# Designing a minibinder against an ImmA/IrrE family metallo-endopeptidase from Lactococcus lactis

Target: MSLISELTIQLNARIIYFDKEFHNLYRDGMMQTFLEQNYIFISNDNSEIQTENILLHEIGHVYHNHRHVDLHSWGWNNRQEAEANKYMIEQRADQWLAQYDWEPEKIDYEAFLNYFELDHCYYRLAEKVFEDINNYNHLGAYEL

Starting binder: MTDQEKLDIIFDQVNDFLRALPGMTPAETRATIDRLRRAAEAGAAATDDEDIRIKYFMAIVVLQSRL

Predicted complex (target, then binder):
């Protein structure tokens, strides 16, 4: 069972694929709650890697129990989007480190971003995420 | 009635349907989905607000996923 399948089961989420052209829509992914059921909508025109990135981002909204706060937008404020992006980068960072025997001193951030087809705008977030993982794994290193 | 108030009515009806769904026959389910989908499509066609239109689409897709 894939990581995404496990996460959607744990978070009581349903994934619905849609055809952007058929529905005349411009977004790749969105999340909406009806009753107590979380629905993750994802377009069917993305690569496998990008589909997973979008799903992890939307799962991040579910994980953080985000609710739409602005009726004139897709309902997310900047903090909520940052939390969803951070969730996605954290999941990808774990996958990356699992491949490389956990080499915390030297992370090739460009290689990480390219491998997961992530925009360069994620560079500083990736640095922070990998730094936080490294600090957590080195419990004796205190910074006061 | 504002576009948002009309959308809220449709969302309430979708939630009522989802709540009732476990006790419905397949025929009742199809009939209710058809009615709510048509109402959501009419609402989407009547609004100039792109965000409202997209939310109607979300409702339509949720309804269709239960067929």
């Amino acid at each position: 069972m894939s990581l995404i399948s496990e996460l959607t089961i744990q978070l009581n989420a349903r994934i619905i694929y849609f055809d952007k052209e058929f529905h005349n829509l411009y977004r790749d992914g969105m999340m909406q709650t009806f009753l107590e059921q979380n629905y993750i909508f994802i377009s069917n025109d993305n690569s496998e890697i990008q589909t997973e990135n979008i799903l992890l981002h939307e799962i991040g909204h579910v994980y953080h129990n985000h609710r739409h706060v602005d009726l004139h937008s897709w309902g997310w404020n900047n903090r909520q989007e940052a939390e969803a992006n951070k969730y996605m980068i954290e999941q990808r960072a774990d996958q990356w480190l699992a491949q490389y025997d956990w080499e915390p001193e030297k992370i090739d951030y460009e290689a990480f971003l390219n491998y997961f087809e992530l925009d360069h705008c994620y560079y500083r977030l990736a640095e922070k995420v990998f730094e936080d993982i490294n600090n957590y794994n080195h419990l004796g290193a205190y910074e006061l | 009635m504002t576009d948002q108030e009309k959308l809220d009515i449709i969302f309430d009806q979708v939630n009522d349907f989802l709540r009732a769904l476990p006790g419905m026959t397949p025929a009742e389910t199809r009939a209710t989905i058809d009615r709510l989908r048509r109402a959501a499509e009419a609402g989407a066609a009547a609004t100039d607000d792109e965000d409202i239109r997209i939310k109607y689409f979300m409702a339509i897709v949720v309804l269709q996923s239960r067929l």

All structures and binding effects here are computed predictions, not measurements.

## Trial 1: F11Y and N15Q

Would F11Y with N15Q be a predicted gain or loss for binding?

Prediction: A loss against the starting design, which remains the running best. In binder helix 1, Phe11 rests against target Gln32 and Phe34, while Asn15 touches Phe34 and hydrogen-bonds to the backbone of target Leu35. The variant has no reliable pose. Glutamine may be too long for that bond, but the substitutions cannot be separated.

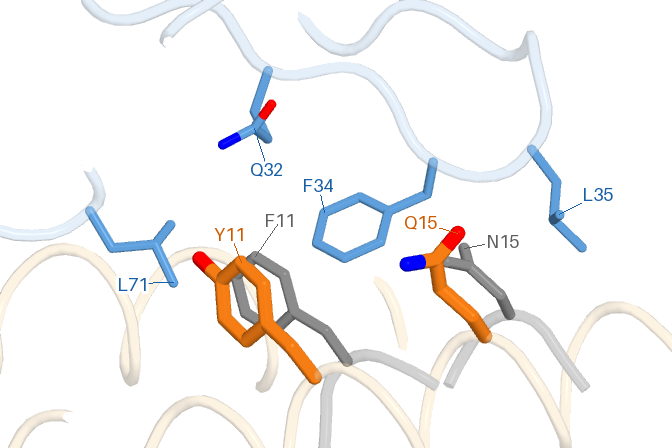
F11Y and N15Q with target Gln32, Phe34 and Leu35, showing old side chains in gray, new ones in orange and target residues in blue. In every panel, a dashed line is a polar contact in that particular model; the text follows the consensus of the predictions, so the two can differ.

## Trial 2: F57N

Would F57N be expected to mature affinity?

Prediction: Yes, it improves affinity and becomes the running best. In binder helix 3, Phe57 lay against target Phe18 and His23. Asn57 instead hydrogen-bonds to the backbone of target Asn24 and touches Leu25, suggesting that a small polar group suits this stretch. Binder Gln4 also gains contact with target His72, Asn15 with Leu35, and Val61 with His23.

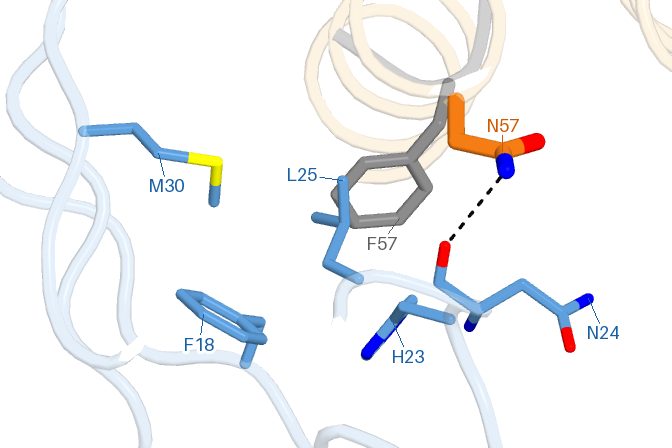
F57N with target Phe18, His23, Asn24 and Leu25.

## Trial 3: K6E and K55A

How do K6E and K55A affect predicted recognition of the target?

Prediction: Recognition looks essentially the same, so neither is kept. Binder position 6, in helix 1, has no lasting target contact with either charge. Lys55, in helix 3, only grazes target Gln32, His68, Leu71 and Ser73, whereas Ala55 meets Trp74. Neither lysine appears essential.

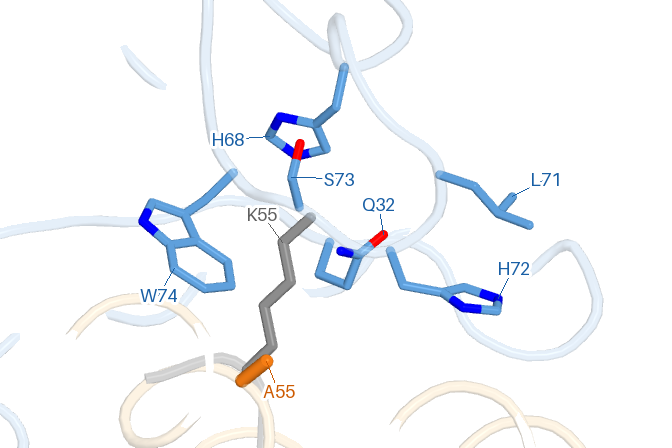
K55A with target Gln32, His68, Leu71, Ser73 and Trp74.

## Trial 4: V61G and R66F

Is the variant with V61G and R66F worth pursuing for predicted binding?

Prediction: Yes, it binds far better and becomes the running best. In binder helix 3, Val61 touched target Ile16, His23 and Phe41; Gly61 instead makes a backbone hydrogen bond to target Tyr26. Binder Arg66 hydrogen-bonded to target Tyr39 but sat near the like-charged Arg14, whereas Phe66 packs against both.

Binder Asn57 trades its bond to target Asn24 for one from its own backbone to Tyr26. Binder Leu18 gains target Phe34 and Ile54 gains Met30, while Gln4 loses His72. Making room for Tyr26 and removing repulsion could both contribute.

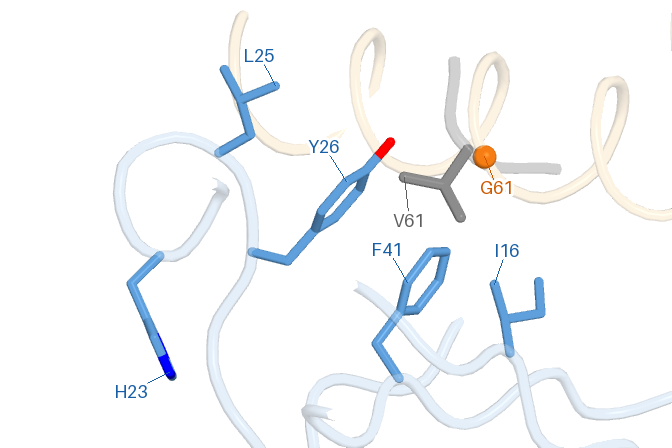
V61G with target Ile16, His23, Tyr26 and Phe41.

## Trial 5: R19I and M58Y

Are R19I and M58Y likely to hurt the modelled interaction?

Prediction: Yes, badly, and both are dropped. Binder Arg19, in helix 1, leans on target Leu35, and Met58, in helix 3, nestles among target Met30, Gln32 and Phe41. No dependable pose emerges. A rigid tyrosine ring may not fit where flexible methionine does, though R19I could also be responsible.

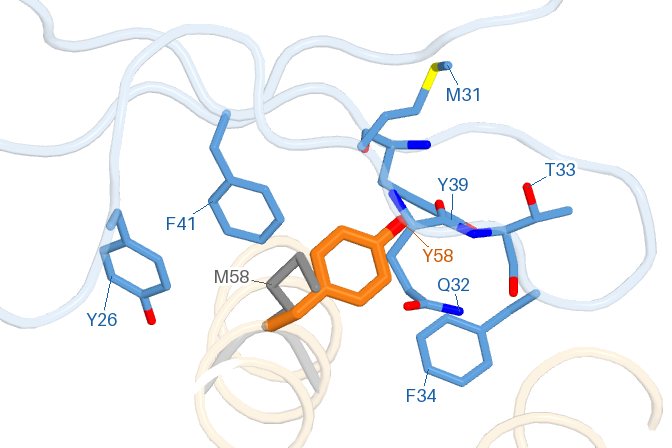
M58Y laid onto the earlier design's pose, with target Gln32, Phe34 and Phe41.

## Trial 6: L18Y and F66M

Would L18Y with F66M be a predicted gain or loss?

Prediction: A large loss, so the running best stands. In binder helix 1, Tyr18 keeps leucine's contacts with target Phe34 and Leu35 and adds packing and a hydrogen bond to Tyr39. However, binder Met66 loses the hold on target Arg14 and Tyr39. Both backbone bonds to target Tyr26 disappear, as does binder Asn15's packing on Leu35. A new hydrogen bond does not guarantee a better interface.

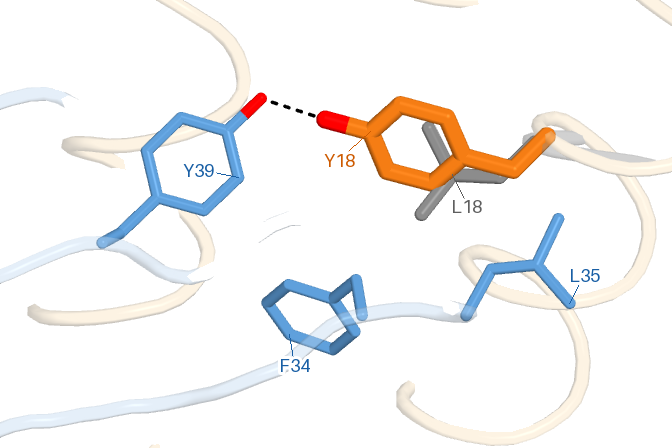
L18Y with target Phe34, Leu35 and Tyr39, the old binder laid onto the new pose.

## Trial 7: A59S

Would A59S count as affinity-maturing in the model?

Prediction: No, affinity stays about flat, and alanine is retained. Binder Ala59, in helix 3, just brushes target Phe34, and so does serine. The small hydroxyl seems to fit without adding anything useful.

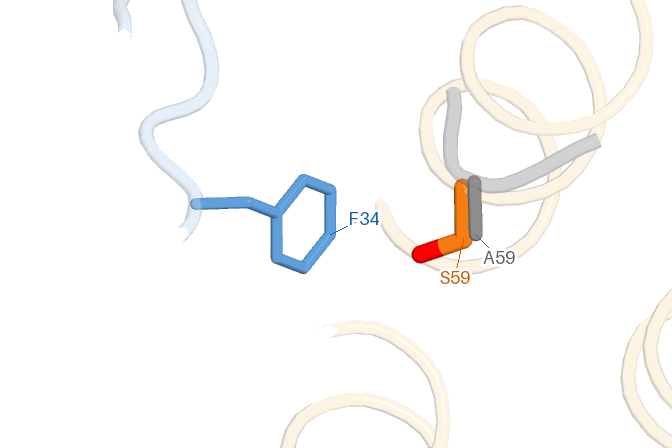
A59S with target Phe34.

## Trial 8: M58I

What does M58I do to predicted recognition?

Prediction: Recognition is much the same, and methionine stays. Binder Ile58 reaches the same target Met30, Gln32 and Phe41, although binder Ile54 loses contact with Met30. A hydrophobic side chain of similar size seems sufficient here.

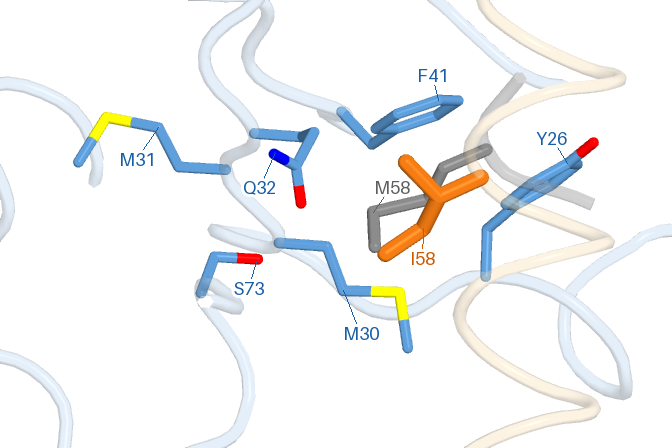
M58I with target Met30, Gln32 and Phe41.

## Trial 9: F11T

Is F11T worth pursuing for predicted binding?

Prediction: Not for binding, which is about unchanged, so it is not adopted. Binder Thr11 gives up phenylalanine's contact with target Gln32 but still touches Phe34. An aromatic ring appears unnecessary at this position.

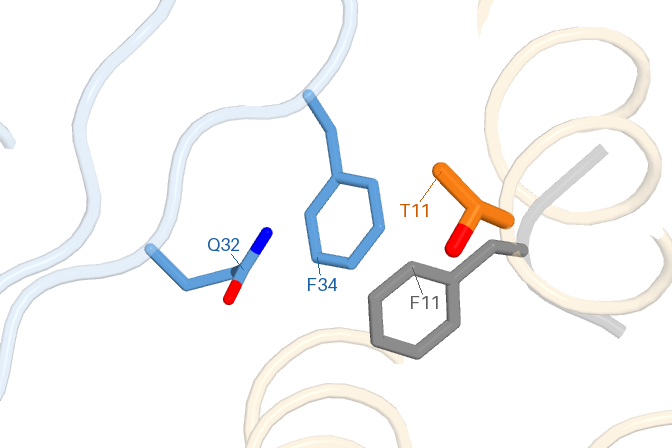
F11T with target Gln32 and Phe34.

## Trial 10: A59E

Is A59E likely to hurt the modelled interaction?

Prediction: Yes, severely, and it is discarded. Binder Ala59 only skims target Phe34, yet glutamate leaves no trustworthy pose. Since serine was tolerated, the likely problem is extra length or charge beside the aromatic ring.

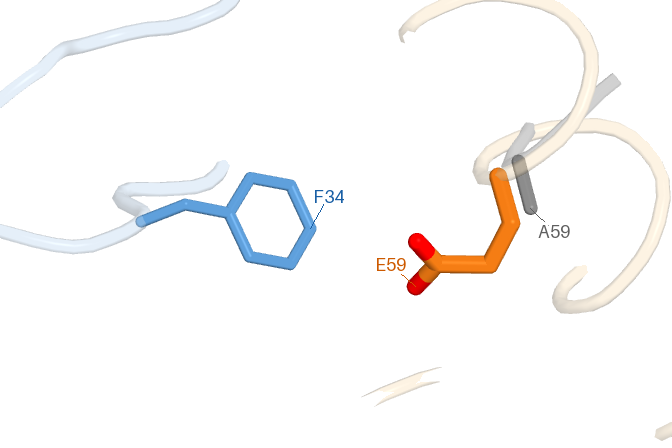
A59E with target Phe34.

## Trial 11: F11N and M58Q

Would F11N with M58Q be a predicted gain or loss?

Prediction: A large loss, and neither is carried forward. The binder adopts a different pose, with Asn11 against target Phe34 and Leu35 rather than Gln32 and Phe34. Binder Gln58 leaves target Met30, Gln32 and Phe41 and merely grazes Leu71. Earlier tolerance of threonine at 11 and isoleucine at 58 makes lost hydrophobicity at 58 a plausible, unproven cause.

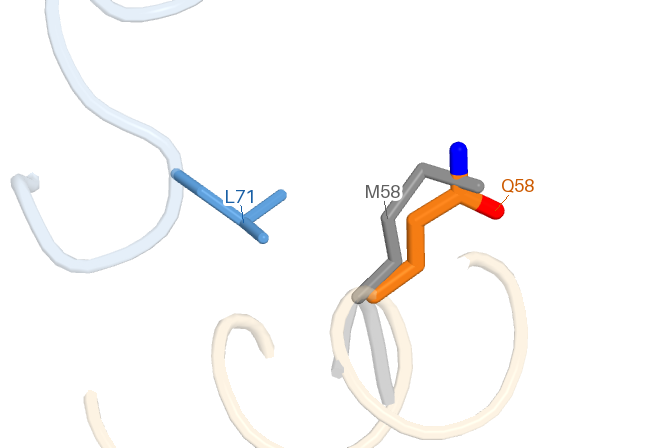
M58Q with target Leu71, the old binder laid onto the new pose.

## Trial 12: E50A and N57K

Would E50A with N57K be expected to mature affinity?

Prediction: No, the pair erodes affinity and is set aside. In binder helix 3, Ala50 loses glutamate's faint contact with target Arg27. Binder Lys57 touches target Phe22 instead of Leu25, and both backbone bonds to Tyr26 vanish.

Binder Ile54 gains target Phe22, Leu25 and Tyr26, but Ser65 loses Ile16 and Phe66 loses Tyr39. The long lysine may unsettle this helix, though its effect is not isolated.

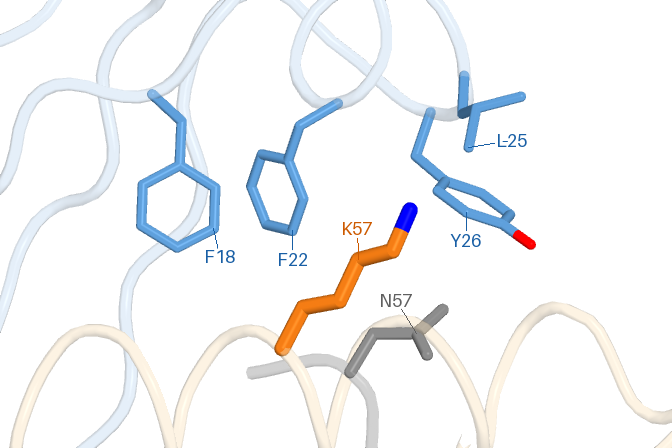
N57K with target Phe22, Leu25 and Tyr26.

## Trial 13: V14A and N15A

How do V14A and N15A affect predicted recognition?

Prediction: Recognition suffers greatly, so the running best holds. In helix 1, binder Val14 presses on target Phe34, while Asn15 touches Leu35 and bonds to its backbone. With alanines, the binder cannot be placed confidently. Lost packing, the lost hydrogen bond or both could explain this.

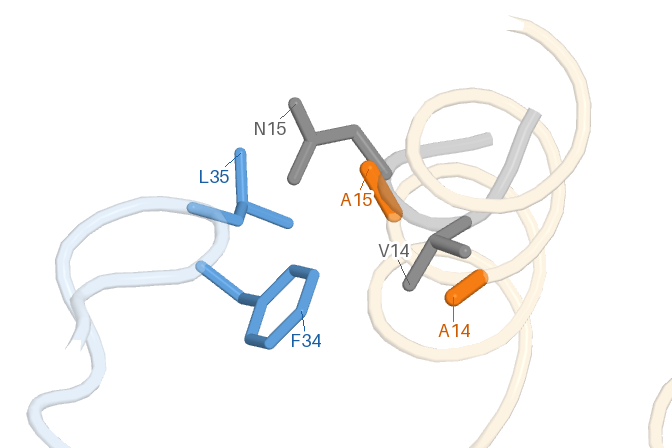
V14A and N15A with target Phe34 and Leu35.

## Trial 14: F11L and S65E

Is the variant with F11L and S65E worth pursuing for predicted binding?

Prediction: No, it binds far worse and is not kept. Binder Leu11 retains target Phe34 but not Gln32. In helix 3, binder Ser65 hydrogen-bonds to target Arg14 through backbone and side chain, and touches Ile16; Glu65 keeps only Ile16.

The pose shifts, breaking both backbone bonds to target Tyr26 and binder Val62's contact with Ile16. Although oppositely charged to arginine, glutamate may be too long here; F11L could also contribute.

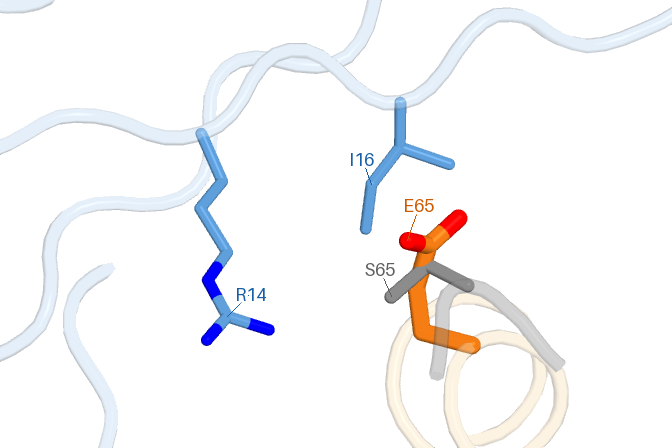
S65E with target Arg14 and Ile16.

## Trial 15: N15M

Is N15M likely to hurt the modelled interaction?

Prediction: Yes, greatly, so binder Asn15 stays. Methionine cannot reproduce the amide's hydrogen bond to the backbone of target Leu35, and no credible pose is found. Together with the glutamine and alanine variants, this suggests that both reach and polarity matter.

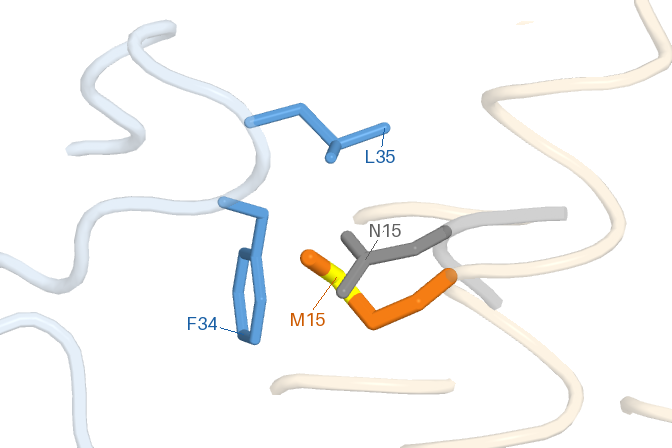
N15M with target Phe34 and Leu35.

## Trial 16: F66T

Would F66T be a predicted gain or loss?

Prediction: A loss, so phenylalanine remains. Binder Thr66 makes no lasting contact where the ring met target Arg14 and Tyr39. Both backbone bonds to target Tyr26 go, as does binder Val62's contact with Ile16. Binder Ile54 gains target Leu25 and Tyr26, and Lys55 gains Trp74, without compensating. The ring probably helps seat helix 3.

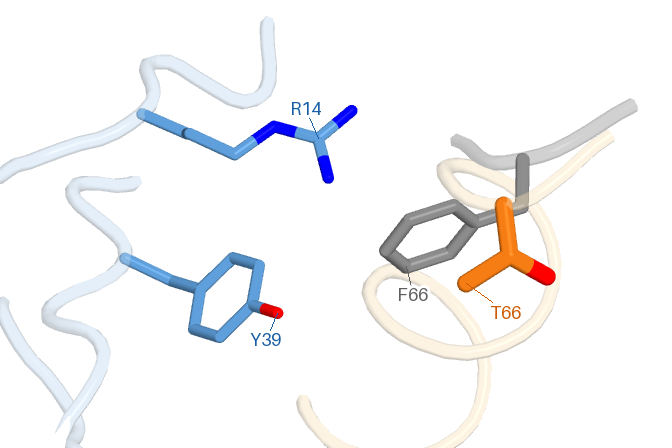
F66T with target Arg14 and Tyr39.

## Trial 17: V14A and F66P

Would V14A with F66P be expected to mature affinity?

Prediction: No, affinity falls sharply, and neither is retained. The pair removes the binder's valine against target Phe34 and its ring against Arg14 and Tyr39, leaving no convincing pose. Proline may also distort the end of helix 3, but either substitution could be at fault.

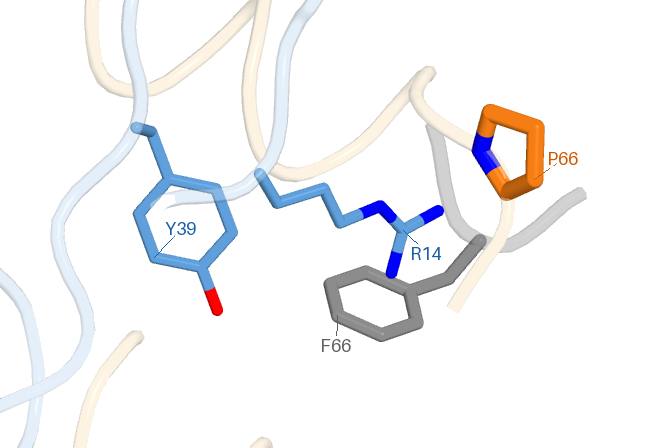
F66P laid onto the earlier design's pose, with target Arg14 and Tyr39.

## The final design

The overall best comes from trial 4 and carries F57N, V61G and R66F. It has a confidently modelled interface and is predicted to bind far better than the start.

Final binder: MTDQEKLDIIFDQVNDFLRALPGMTPAETRATIDRLRRAAEAGAAATDDEDIRIKYNMAIGVLQSFL

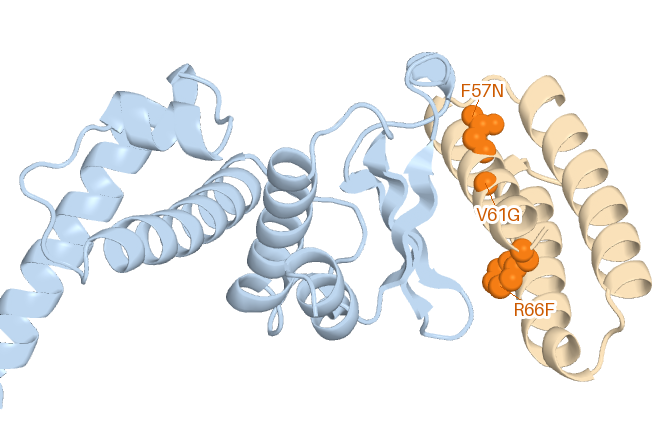
The whole final complex, with the target pale blue, the binder pale orange and side chains that differ from the start as orange spheres.

## What this target wants from a binder

In binder helix 1, the predictions favor covering target Phe34 and Leu35 with Val14, Leu18 and Arg19, though none was varied alone. Asn15 supplies a short amide for the Leu35 backbone. Position 11 accepts phenylalanine or threonine.

In binder helix 3, they favor methionine or isoleucine at 58 against target Met30, Gln32 and Phe41, with hydrophobic Ile54 and Val62 nearby. Compact Asn57 and Gly61 offer their backbones to target Tyr26. Small, polar Ser65 bonds to target Arg14, and aromatic Phe66 packs against Arg14 and Tyr39. Position 59 does best kept small.

The predictions argue against methionine at binder position 15, glutamate at 59 and threonine at 66. Tyrosine or glutamine at 58, lysine at 57 and glutamate at 65 also look unfavorable, although each was tried only alongside another substitution.